# Side-chain replacements in an antibody Fv against a DUF5666 protein

The target is a DUF5666 domain-containing protein from Limisphaerales, possibly a single domain of it. Its site combines several strands with loops rich in lysine and proline.

Target sequence: MAATAIMLGATMVQGAAAPSQNTVPPPAAKTSKRNPPFVGVVQKVDITKGTLTLNGKDGGRVFYVTSESRITKNGQPAKLTDAKVGEEAAGTFKDEDGKRYAVTLRLGPKPEPNPATK

Starting Fv: VH: QVQLVQSGAEVKKPGSSVKVSCKASGGTFSSYAFSWVRQAPGQGLEWMGGIVPIFGKTNYAQKFQGRVTITADESTSTAYMELSSLRSEDTAVYYCARHIRGYYSDGVYWYDGLDIWGQGTTVTVSS VL: QSALTQPASVSASPGQSITISCTGTSSDIEIVDPDSWYQQHPGKAPKLLIFDVDDRASGVSHRFSGSKSGNTASLTISGLQAEDEADYYCASETIDLELVFGTGTKVTVL

In silico complex, binder last:
């Protein structure tokens, strides 16, 4: 029980999900020229700082959301104020000066295809 | 070099299912991502779904969700695509292809384009 | 409709240069930017030309070059040759293996 108590903690299953040599794609040895993707669950929204924090180590992964970020929810334009703690968020980001800036940001799950598109 | 060899042409009736195989040779199989892409006569390329065999992870285009099943057998280095409830508009050439490279960033795997393609499998759906 | 739009056809004479555009049609974050190009001759499987915006696949002629501005990618074929007559598709790879192809462009060499 003592050795397995770590397995029952808040992050007990995270070790089981961690990639091994046999569970990863080929090494990402070069930097892609595309804006890298992100996905997670919203832990914190800070409207004053313009940030969205997703689940992750050390208090989560912080993304800066600016007027240039393209934000959607349910397939429609949205704002950072539409973000809700506990919902999925996904997007793409660029790294500038050690900060991650959201280029695109979807609040909530993937939308269904819009049957009412003109 | 790495090759993808697909199973032969099939003629099917509406309402049936088809399962196309894609055997990889000459390279590592399980650590790569593979996609299935179809092309109806005179039409463009249409992505159906993909698999990363080492994770057993699959994803399907929404259009095919519920009708397509993509699997892999690591012991034979073979990927499979099964399409059920066939209709005449499913008549197409079906390709498997391997992604050239993958990345991991911020909890997400993502991939570059498809550099190795199978020869294609013609599936004809007619009464 | 495809989220990646291309011109239906482009034609030019041997030796000329052509550029094929590929434009994202939505603000959907899953389909951010086109980043790859494929060539397909009749009856053949597609062949990867360009990936990651402007990297050439192994064995692809330097006559093929890729570029990007905003949500529009471009494929340029310089010194057009008869064997370049084919269909060309752009694509975008998104999260978790999601891949979208463009509408396709038929290139005719006059």
């Amino acid at each position: 029980m003592a050795a397995t108590a770590i397995m029952l903690g808040a992050t007990m299953v995270q070790g089981a999900a961690a990639p091994s040599q046999n569970t990863v794609p080929p090494p990402a040895a070069k930097t892609s020229k595309r804006n890298p993707p992100f996905v997670g669950v919203v832990q914190k929204v800070d409207i004053t700082k313009g940030t969205l924090t997703l689940n992750g180590k050390d208090g989560g992964r912080v993304f800066y959301v600016t007027s240039e970020s393209r934000i959607t929810k349910n397939g429609q334009p949205a704002k950072l104020t539409d973000a809700k703690v506990g919902e999925e968020a996904a997007g793409t980001f660029k790294d500038e000066d050690g900060k991650r800036y959201a280029v695109t940001l979807r609040l909530g799950p993937k939308p269904e295809p819009n049957p009412a598109t003109k | 070099q790495v090759q993808l060899v697909q199973s032969g042409a099939e003629v099917k009736k509406p309402g049936s299912s088809v399962k196309v195989s894609c055997k990889a040779s000459g390279g590592t199989f399980s650590s790569y991502a593979f996609s299935w892409v179809r092309q109806a006569p005179g039409q463009g390329l249409e992505w159906m779904g993909g698999i990363v065999p080492i994770f057993g992870k699959t994803n399907y285009a929404q259009k095919f969700q519920g009708r397509v099943t993509i699997t892999a057998d690591e012991s034979t280095s073979t990927a499979y695509m099964e399409l059920s409830s066939l209709r005449s508009e499913d008549t197409a050439v079906y390709y498997c292809a391997r992604h050239i490279r993958g990345y991991y960033s911020d909890g997400v795997y993502w991939y570059d384009g498809l550099d190795i393609w199978g020869q294609g499998t013609t599936v004809t759906v007619s009464s | 409709q495809s989220a990646l739009t291309q011109p239906a056809s482009v034609s030019a004479s041997p030796g000329q240069s052509i550029t094929i555009s590929c434009t994202g049609t939505s603000s959907d974050i899953e389909i951010v930017d086109p980043d790859s190009w494929y060539q397909q001759h009749p009856g053949k499987a597609p062949k990867l030309l360009i990936f990651d915006v402007d990297d050439r696949a192994s064995g692809v002629s330097h006559r093929f070059s890729g570029s990007k501005s905003g949500n529009t990618a471009s494929l340029t074929i310089s010194g057009l040759q008869a064997e370049d007559e084919a269909d060309y598709y752009c694509a975008s790879e998104t999260i978790d293996l999601e891949l979208v192809f463009g509408t396709g462009t038929k290139v005719t060499v006059l």

All structures and changes in binding come from computation, not experiment. Numbering is sequential along each chain, rather than by an antibody scheme. Each variant is compared with the parent, the best design so far.

## Heavy-chain I54L

Heavy-chain Ile54 in CDR-H2 rests against target Thr23. With leucine there, the Fv is predicted to bind worse, and the parent stands. No reliable pose emerges, so a need for isoleucine's branching is only a conjecture.

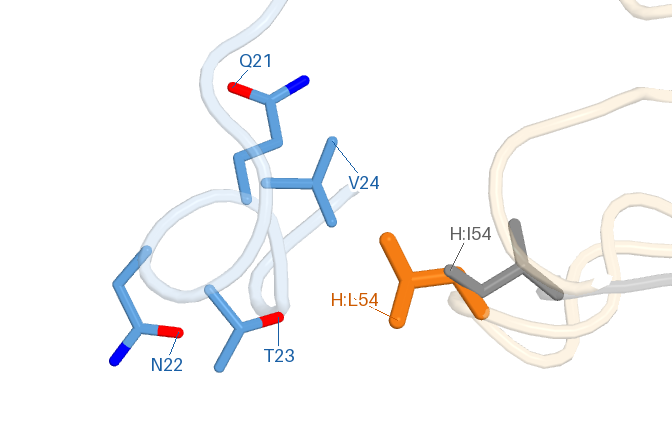
Heavy-chain I54L, with the old side chain gray, the new one orange, and target Gln21, Asn22, Thr23 and Val24 blue. These views use one predicted model apiece and draw its polar contacts as dashes; the discussion ignores those that don't recur across predictions.

## Light-chain E93R

Arginine reverses the charge of light-chain Glu93 in CDR-L3, which grazes target Arg34. Computed binding goes up, and this variant becomes the parent. In a shifted pose, the arginine hydrogen-bonds to the backbone of target Asn35. That bond may outweigh both repulsion from Arg34 and the loss of a backbone hydrogen bond between heavy-chain Asp106 and target Arg61.

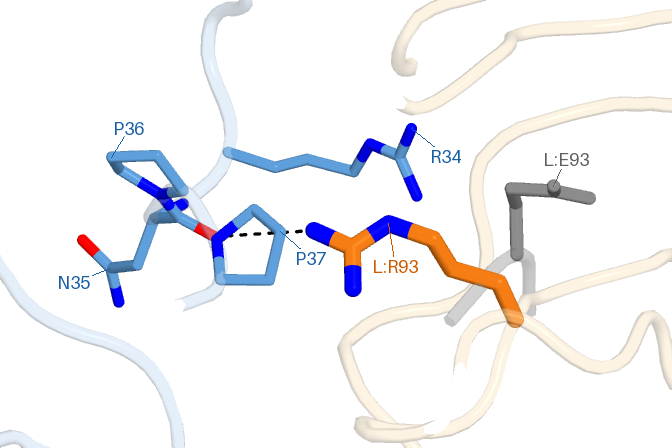
Light-chain E93R beside target Arg34 and Asn35.

## Light-chain S26I + D52S + D55T

Light-chain Ser26, which skims target Arg70, becomes isoleucine, while two CDR-L2 aspartates become neutral. Both form salt bridges with target Lys33, and light-chain Asp52 also engages target Ser32 and Arg34. The predicted loss is large, and the parent stays. The variant cannot be placed reliably; removing acids from a basic loop is a plausible cause, though not an isolated one.

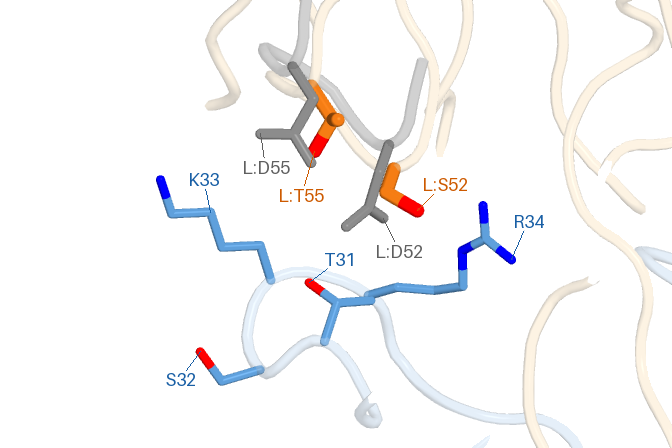
Light-chain D52S + D55T near target Ser32, Lys33 and Arg34.

## Heavy-chain G107F

Heavy-chain Gly107 in CDR-H3 makes marginal contact with target Val13. Phenylalanine is predicted to be severely damaging and is not kept. No dependable pose results; the loop may need glycine's small size or backbone freedom.

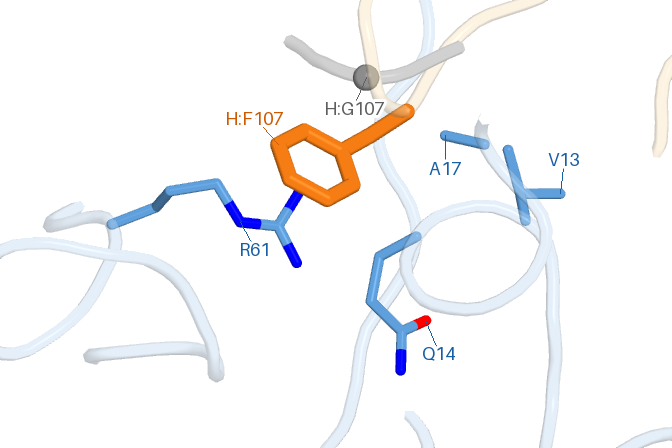
Heavy-chain G107F laid onto the parent's pose, with target Val13, Gln14, Ala17 and Arg61.

## Heavy-chain S105N + Y111F + light-chain L97Q

Asparagine replaces heavy-chain Ser105, which brushes target Pro36 and Pro37, and phenylalanine replaces heavy-chain Tyr111, which brushes target Arg34. Light-chain Leu97, lying against target Pro37, becomes glutamine. The combination is predicted to be advantageous and becomes the parent.

The asparagine hydrogen-bonds to the Pro37 backbone, the phenylalanine makes a backbone hydrogen bond to Arg34, and the glutamine still meets Pro37. As the pose moves, heavy-chain Tyr32 and Val108 reach target Pro25 and Val39, respectively, while heavy-chain Asp106 loses its salt bridge to target Arg100. The added hydrogen bonds probably help, but no single replacement can be credited.

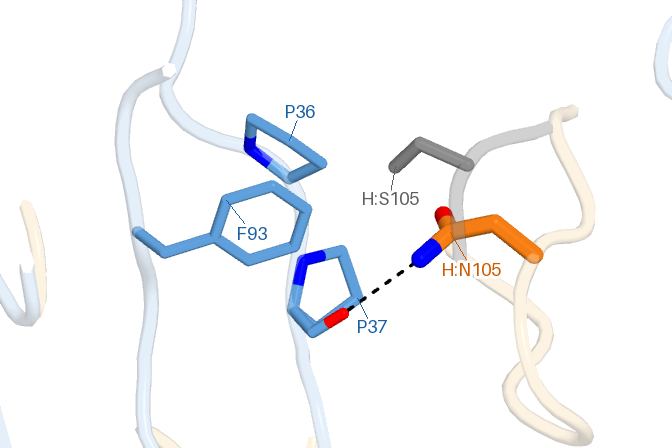
Heavy-chain S105N with target Pro36, Pro37 and Phe93.

## Heavy-chain Y103S + light-chain E30D + Q97L

Serine replaces heavy-chain Tyr103, which lies against target Ser32. Light-chain Glu30, paired with target Arg106, is shortened, and light-chain Gln97, on target Pro37, reverts to leucine. Computed binding falls sharply, leaving the parent in place. Without a trustworthy pose, the missing ring and shorter acid are only candidate causes.

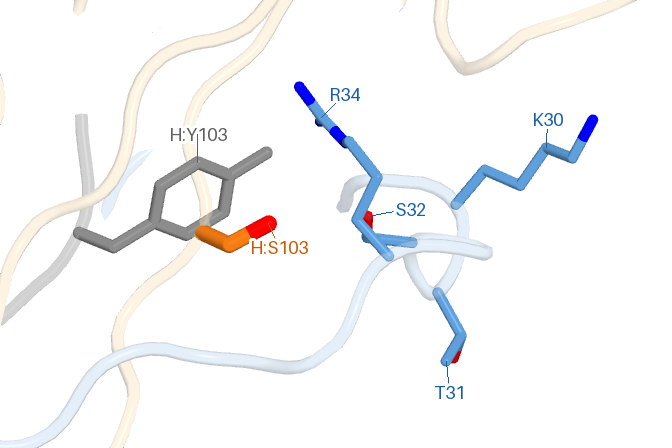
Heavy-chain Y103S near target Lys30, Ser32 and Arg34.

## Heavy-chain N105K

Lysine replaces heavy-chain Asn105, which hydrogen-bonds to the backbone of target Pro37. The variant is predicted to bind far worse and is dropped. The lysine lies against target Phe93 instead, and the shifted pose breaks the bond between light-chain Arg93 and target Asn35. A short amide seems better suited to this stretch of backbone than a long cation.

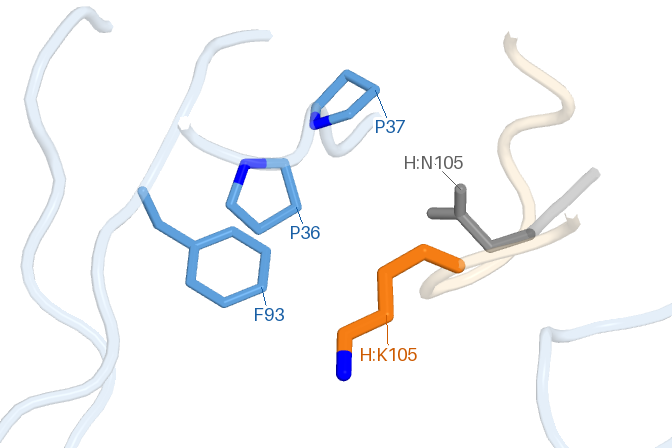
Heavy-chain N105K with target Pro36, Pro37 and Phe93.

## Light-chain E98F

Light-chain Glu98 in CDR-L3 forms a salt bridge with target Lys110. Phenylalanine brings a predicted loss, so glutamate stays. The ring finds no stable partner, and the altered pose also breaks the bridge from light-chain Glu30 to target Arg106, suggesting that charge serves better here than hydrophobic bulk.

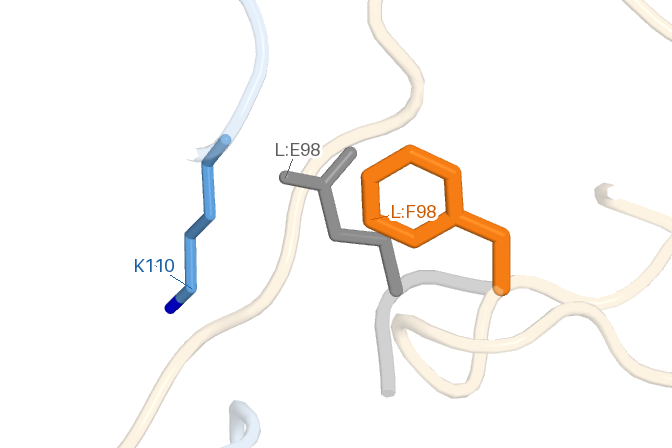
Light-chain E98F beside target Lys110.

## Heavy-chain G102F

Heavy-chain Gly102 in CDR-H3 makes marginal contact with target Val24 and Pro25. Phenylalanine gives a predicted gain and is carried forward. The ring has no persistent target contact, and the shifted pose loses packing on target Pro25 and Lys33. The contacts do not explain the result, although the ring might influence the loop's shape.

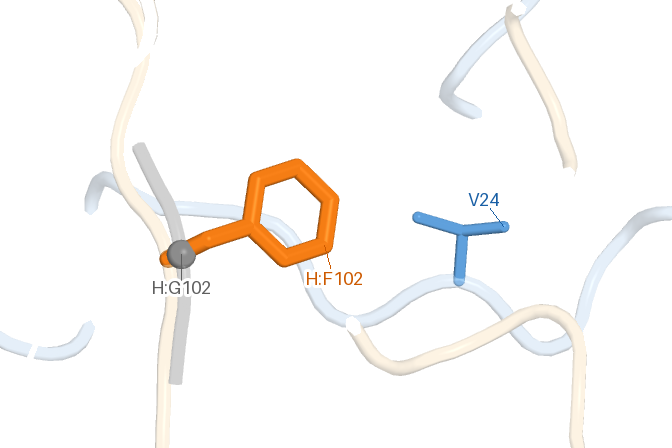
Heavy-chain G102F near target Val24.

## Heavy-chain Y103T + N105D + light-chain I29V

Threonine and aspartate replace heavy-chain Tyr103 and Asn105, the partners of target Ser32 and Pro37. Valine replaces light-chain Ile29, which sits against target Thr72. Together they are predicted to be strongly damaging, and none is retained. In the new pose, the threonine only grazes target Ala3 and Ala5 and the other two lack stable contacts, so the harm may be shared.

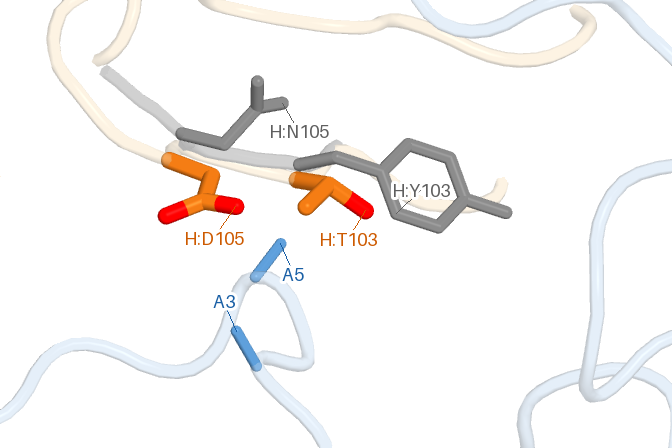
Heavy-chain Y103T + N105D, with the parent laid onto the new pose, near target Ala3 and Ala5.

## Heavy-chain F55L + D106G + light-chain D33S

Heavy-chain Phe55, now without a lasting contact, becomes leucine. Heavy-chain Asp106, against target Arg61, becomes glycine, and light-chain Asp33, skimming target Arg70, becomes serine. A large predicted loss leaves the parent unchanged. No pose is reliable, but removing acids near arginines or loosening CDR-H3 could contribute.

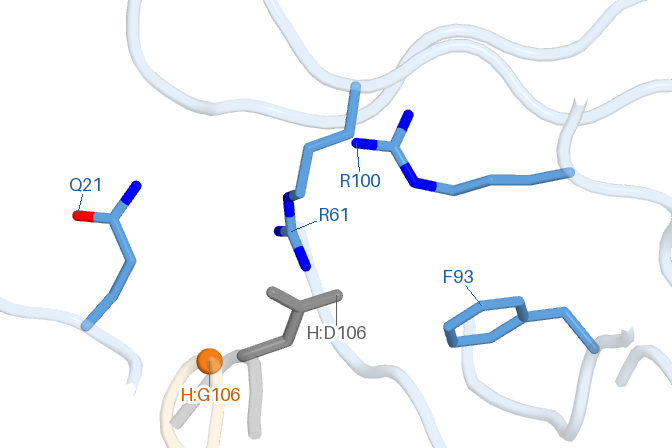
Heavy-chain D106G with target Arg61, Phe93 and Arg100.

## Heavy-chain N105L + F111Y + light-chain I95N

Leucine and tyrosine replace heavy-chain Asn105 and Phe111, which hydrogen-bond to target Pro37 and Arg34. Asparagine replaces light-chain Ile95, nestled against target Ala90 and Arg106. Computed binding drops steeply, and the parent stands.

The tyrosine keeps the backbone bond, but the leucine trades its position's hydrogen bond for contact with target Pro36 and Phe93. The new asparagine bonds to target Thr104, while salt bridges to target Arg106 and Lys110 are lost as the pose shifts. The new contacts apparently fail to compensate.

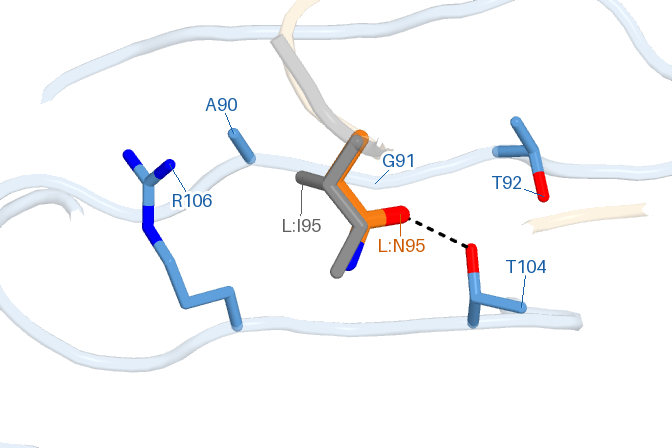
Light-chain I95N among target Ala90, Gly91, Thr104 and Arg106.

## Heavy-chain D112G + light-chain E30R + I95M

Heavy-chain Asp112 and light-chain Glu30, salt-bridged to target Arg34 and Arg106, become glycine and arginine. Light-chain Ile95, on target Ala90 and Arg106, becomes methionine. This variant is predicted to bind much worse and is set aside. It has no convincing pose; lost ion pairs and repulsion from Arg106 are possible reasons.

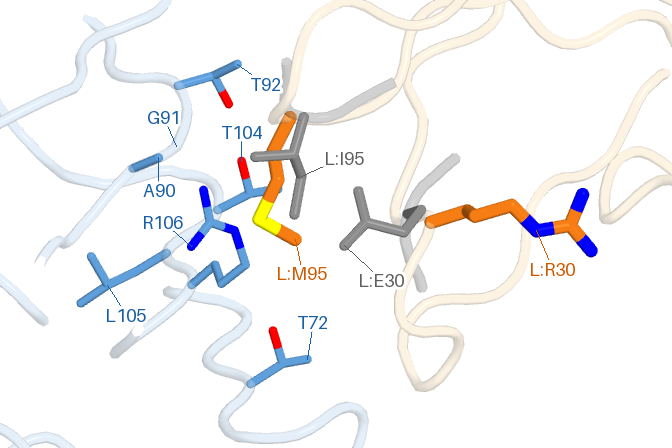
Light-chain I95M + E30R near target Thr72, Ala90 and Arg106.

## Heavy-chain N105S + light-chain R93E + Q97L

Heavy-chain Asn105 and light-chain Gln97, both contacting target Pro37, revert to their starting residues, as does light-chain Arg93, bonded to target Asn35. The predicted loss is large, so the reversions are discarded. Leucine still meets Pro37, but the bonds to the Asn35 and Pro37 backbone disappear, which supports their inferred value.

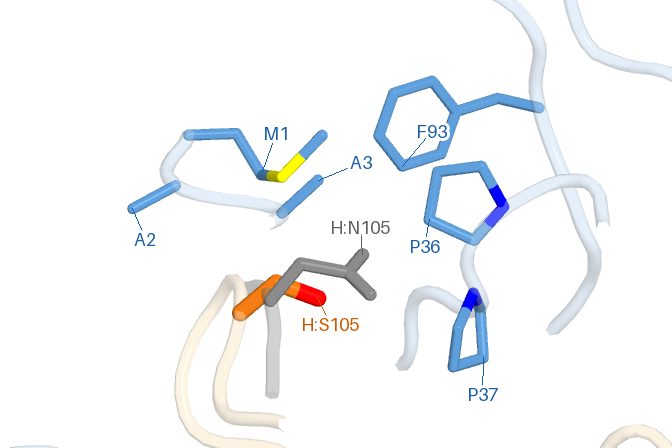
Heavy-chain N105S with target Pro36, Pro37 and Phe93.

## Light-chain D96Y

Light-chain Asp96 in CDR-L3 bridges target Arg106 and Lys110, close to the like-charged target Glu88. Tyrosine is predicted to be highly damaging, and aspartate remains. The ring lies against target Arg106, Lys110 and Pro111, and light-chain Glu30 also loses its salt bridge. Packing appears a poor substitute for charge pairing here.

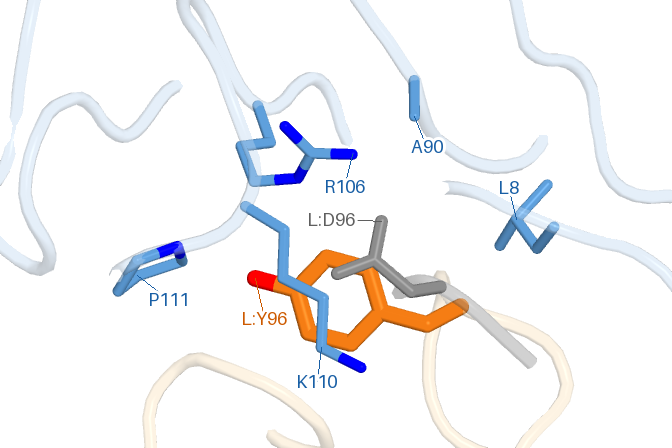
Light-chain D96Y beside target Arg106, Lys110 and Pro111.

## Heavy-chain Y103Q + light-chain I29L + I95A

Glutamine replaces heavy-chain Tyr103 at target Ser32, leucine replaces light-chain Ile29 at target Thr72, and alanine replaces light-chain Ile95 at target Ala90 and Arg106. Computed binding goes far down, and the parent is kept. The pose is uncertain, but altering these packing residues together may spoil the fit.

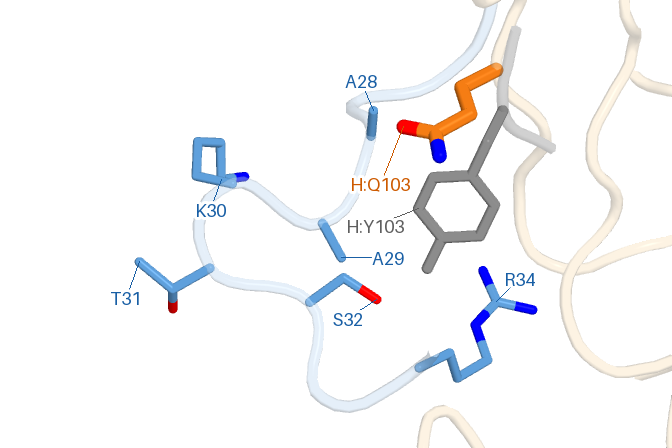
Heavy-chain Y103Q near target Lys30, Ser32 and Arg34.

## Light-chain E30W

Light-chain Glu30 in CDR-L1 pairs with target Arg106. With tryptophan, the Fv is predicted to bind worse, so the parent stays. The indole only brushes target Thr72, and light-chain Asp96 exchanges its salt bridge to target Lys110 for simple contact. Reduced charge pairing is the likely cause.

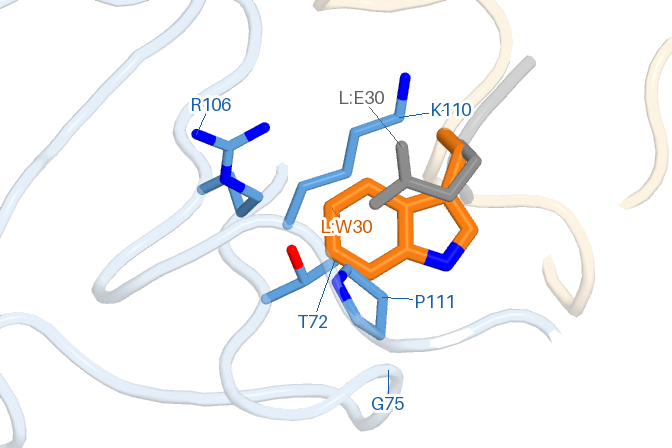
Light-chain E30W with target Thr72, Arg106 and Lys110.

## The resulting design and what the target favors

The best design carries heavy-chain G102F + S105N + Y111F and light-chain E93R + L97Q. It is predicted to bind far better than the start, with a confidently modelled interface.

Final Fv: VH: QVQLVQSGAEVKKPGSSVKVSCKASGGTFSSYAFSWVRQAPGQGLEWMGGIVPIFGKTNYAQKFQGRVTITADESTSTAYMELSSLRSEDTAVYYCARHIRFYYNDGVYWFDGLDIWGQGTTVTVSS VL: QSALTQPASVSASPGQSITISCTGTSSDIEIVDPDSWYQQHPGKAPKLLIFDVDDRASGVSHRFSGSKSGNTASLTISGLQAEDEADYYCASRTIDQELVFGTGTKVTVL

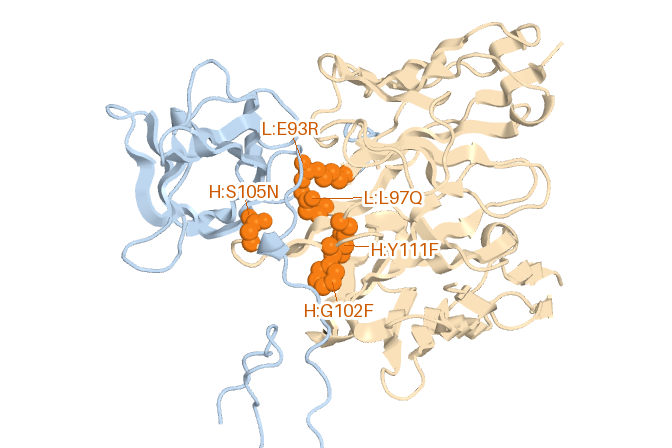
The final complex, with the target pale blue, the binder pale orange, and side chains that differ from the start as orange spheres.

The predictions favor acids facing two basic patches. Light-chain Glu30, Asp96 and Glu98 meet target Arg106 and Lys110, and each is supported by a single replacement. Light-chain Asp35, Asp52, Asp54 and Asp55 and heavy-chain Asp112 meet target Lys33 and Arg34, though these are altered only in combinations or not at all.

Along the backbone of target Asn35 and Pro37, the predictions favor hydrogen bonds from light-chain Arg93 and heavy-chain Asn105. Aromatic and branched side chains supply the modelled packing, notably heavy-chain Tyr103, Val108 and Trp110 and light-chain Ile29 and Ile95.

Bulk depends on position: phenylalanine is favored at heavy-chain 102, but glycine at 107. The predictions argue against lysine at heavy-chain 105 and against exchanging a salt-bridging acid for an aromatic ring.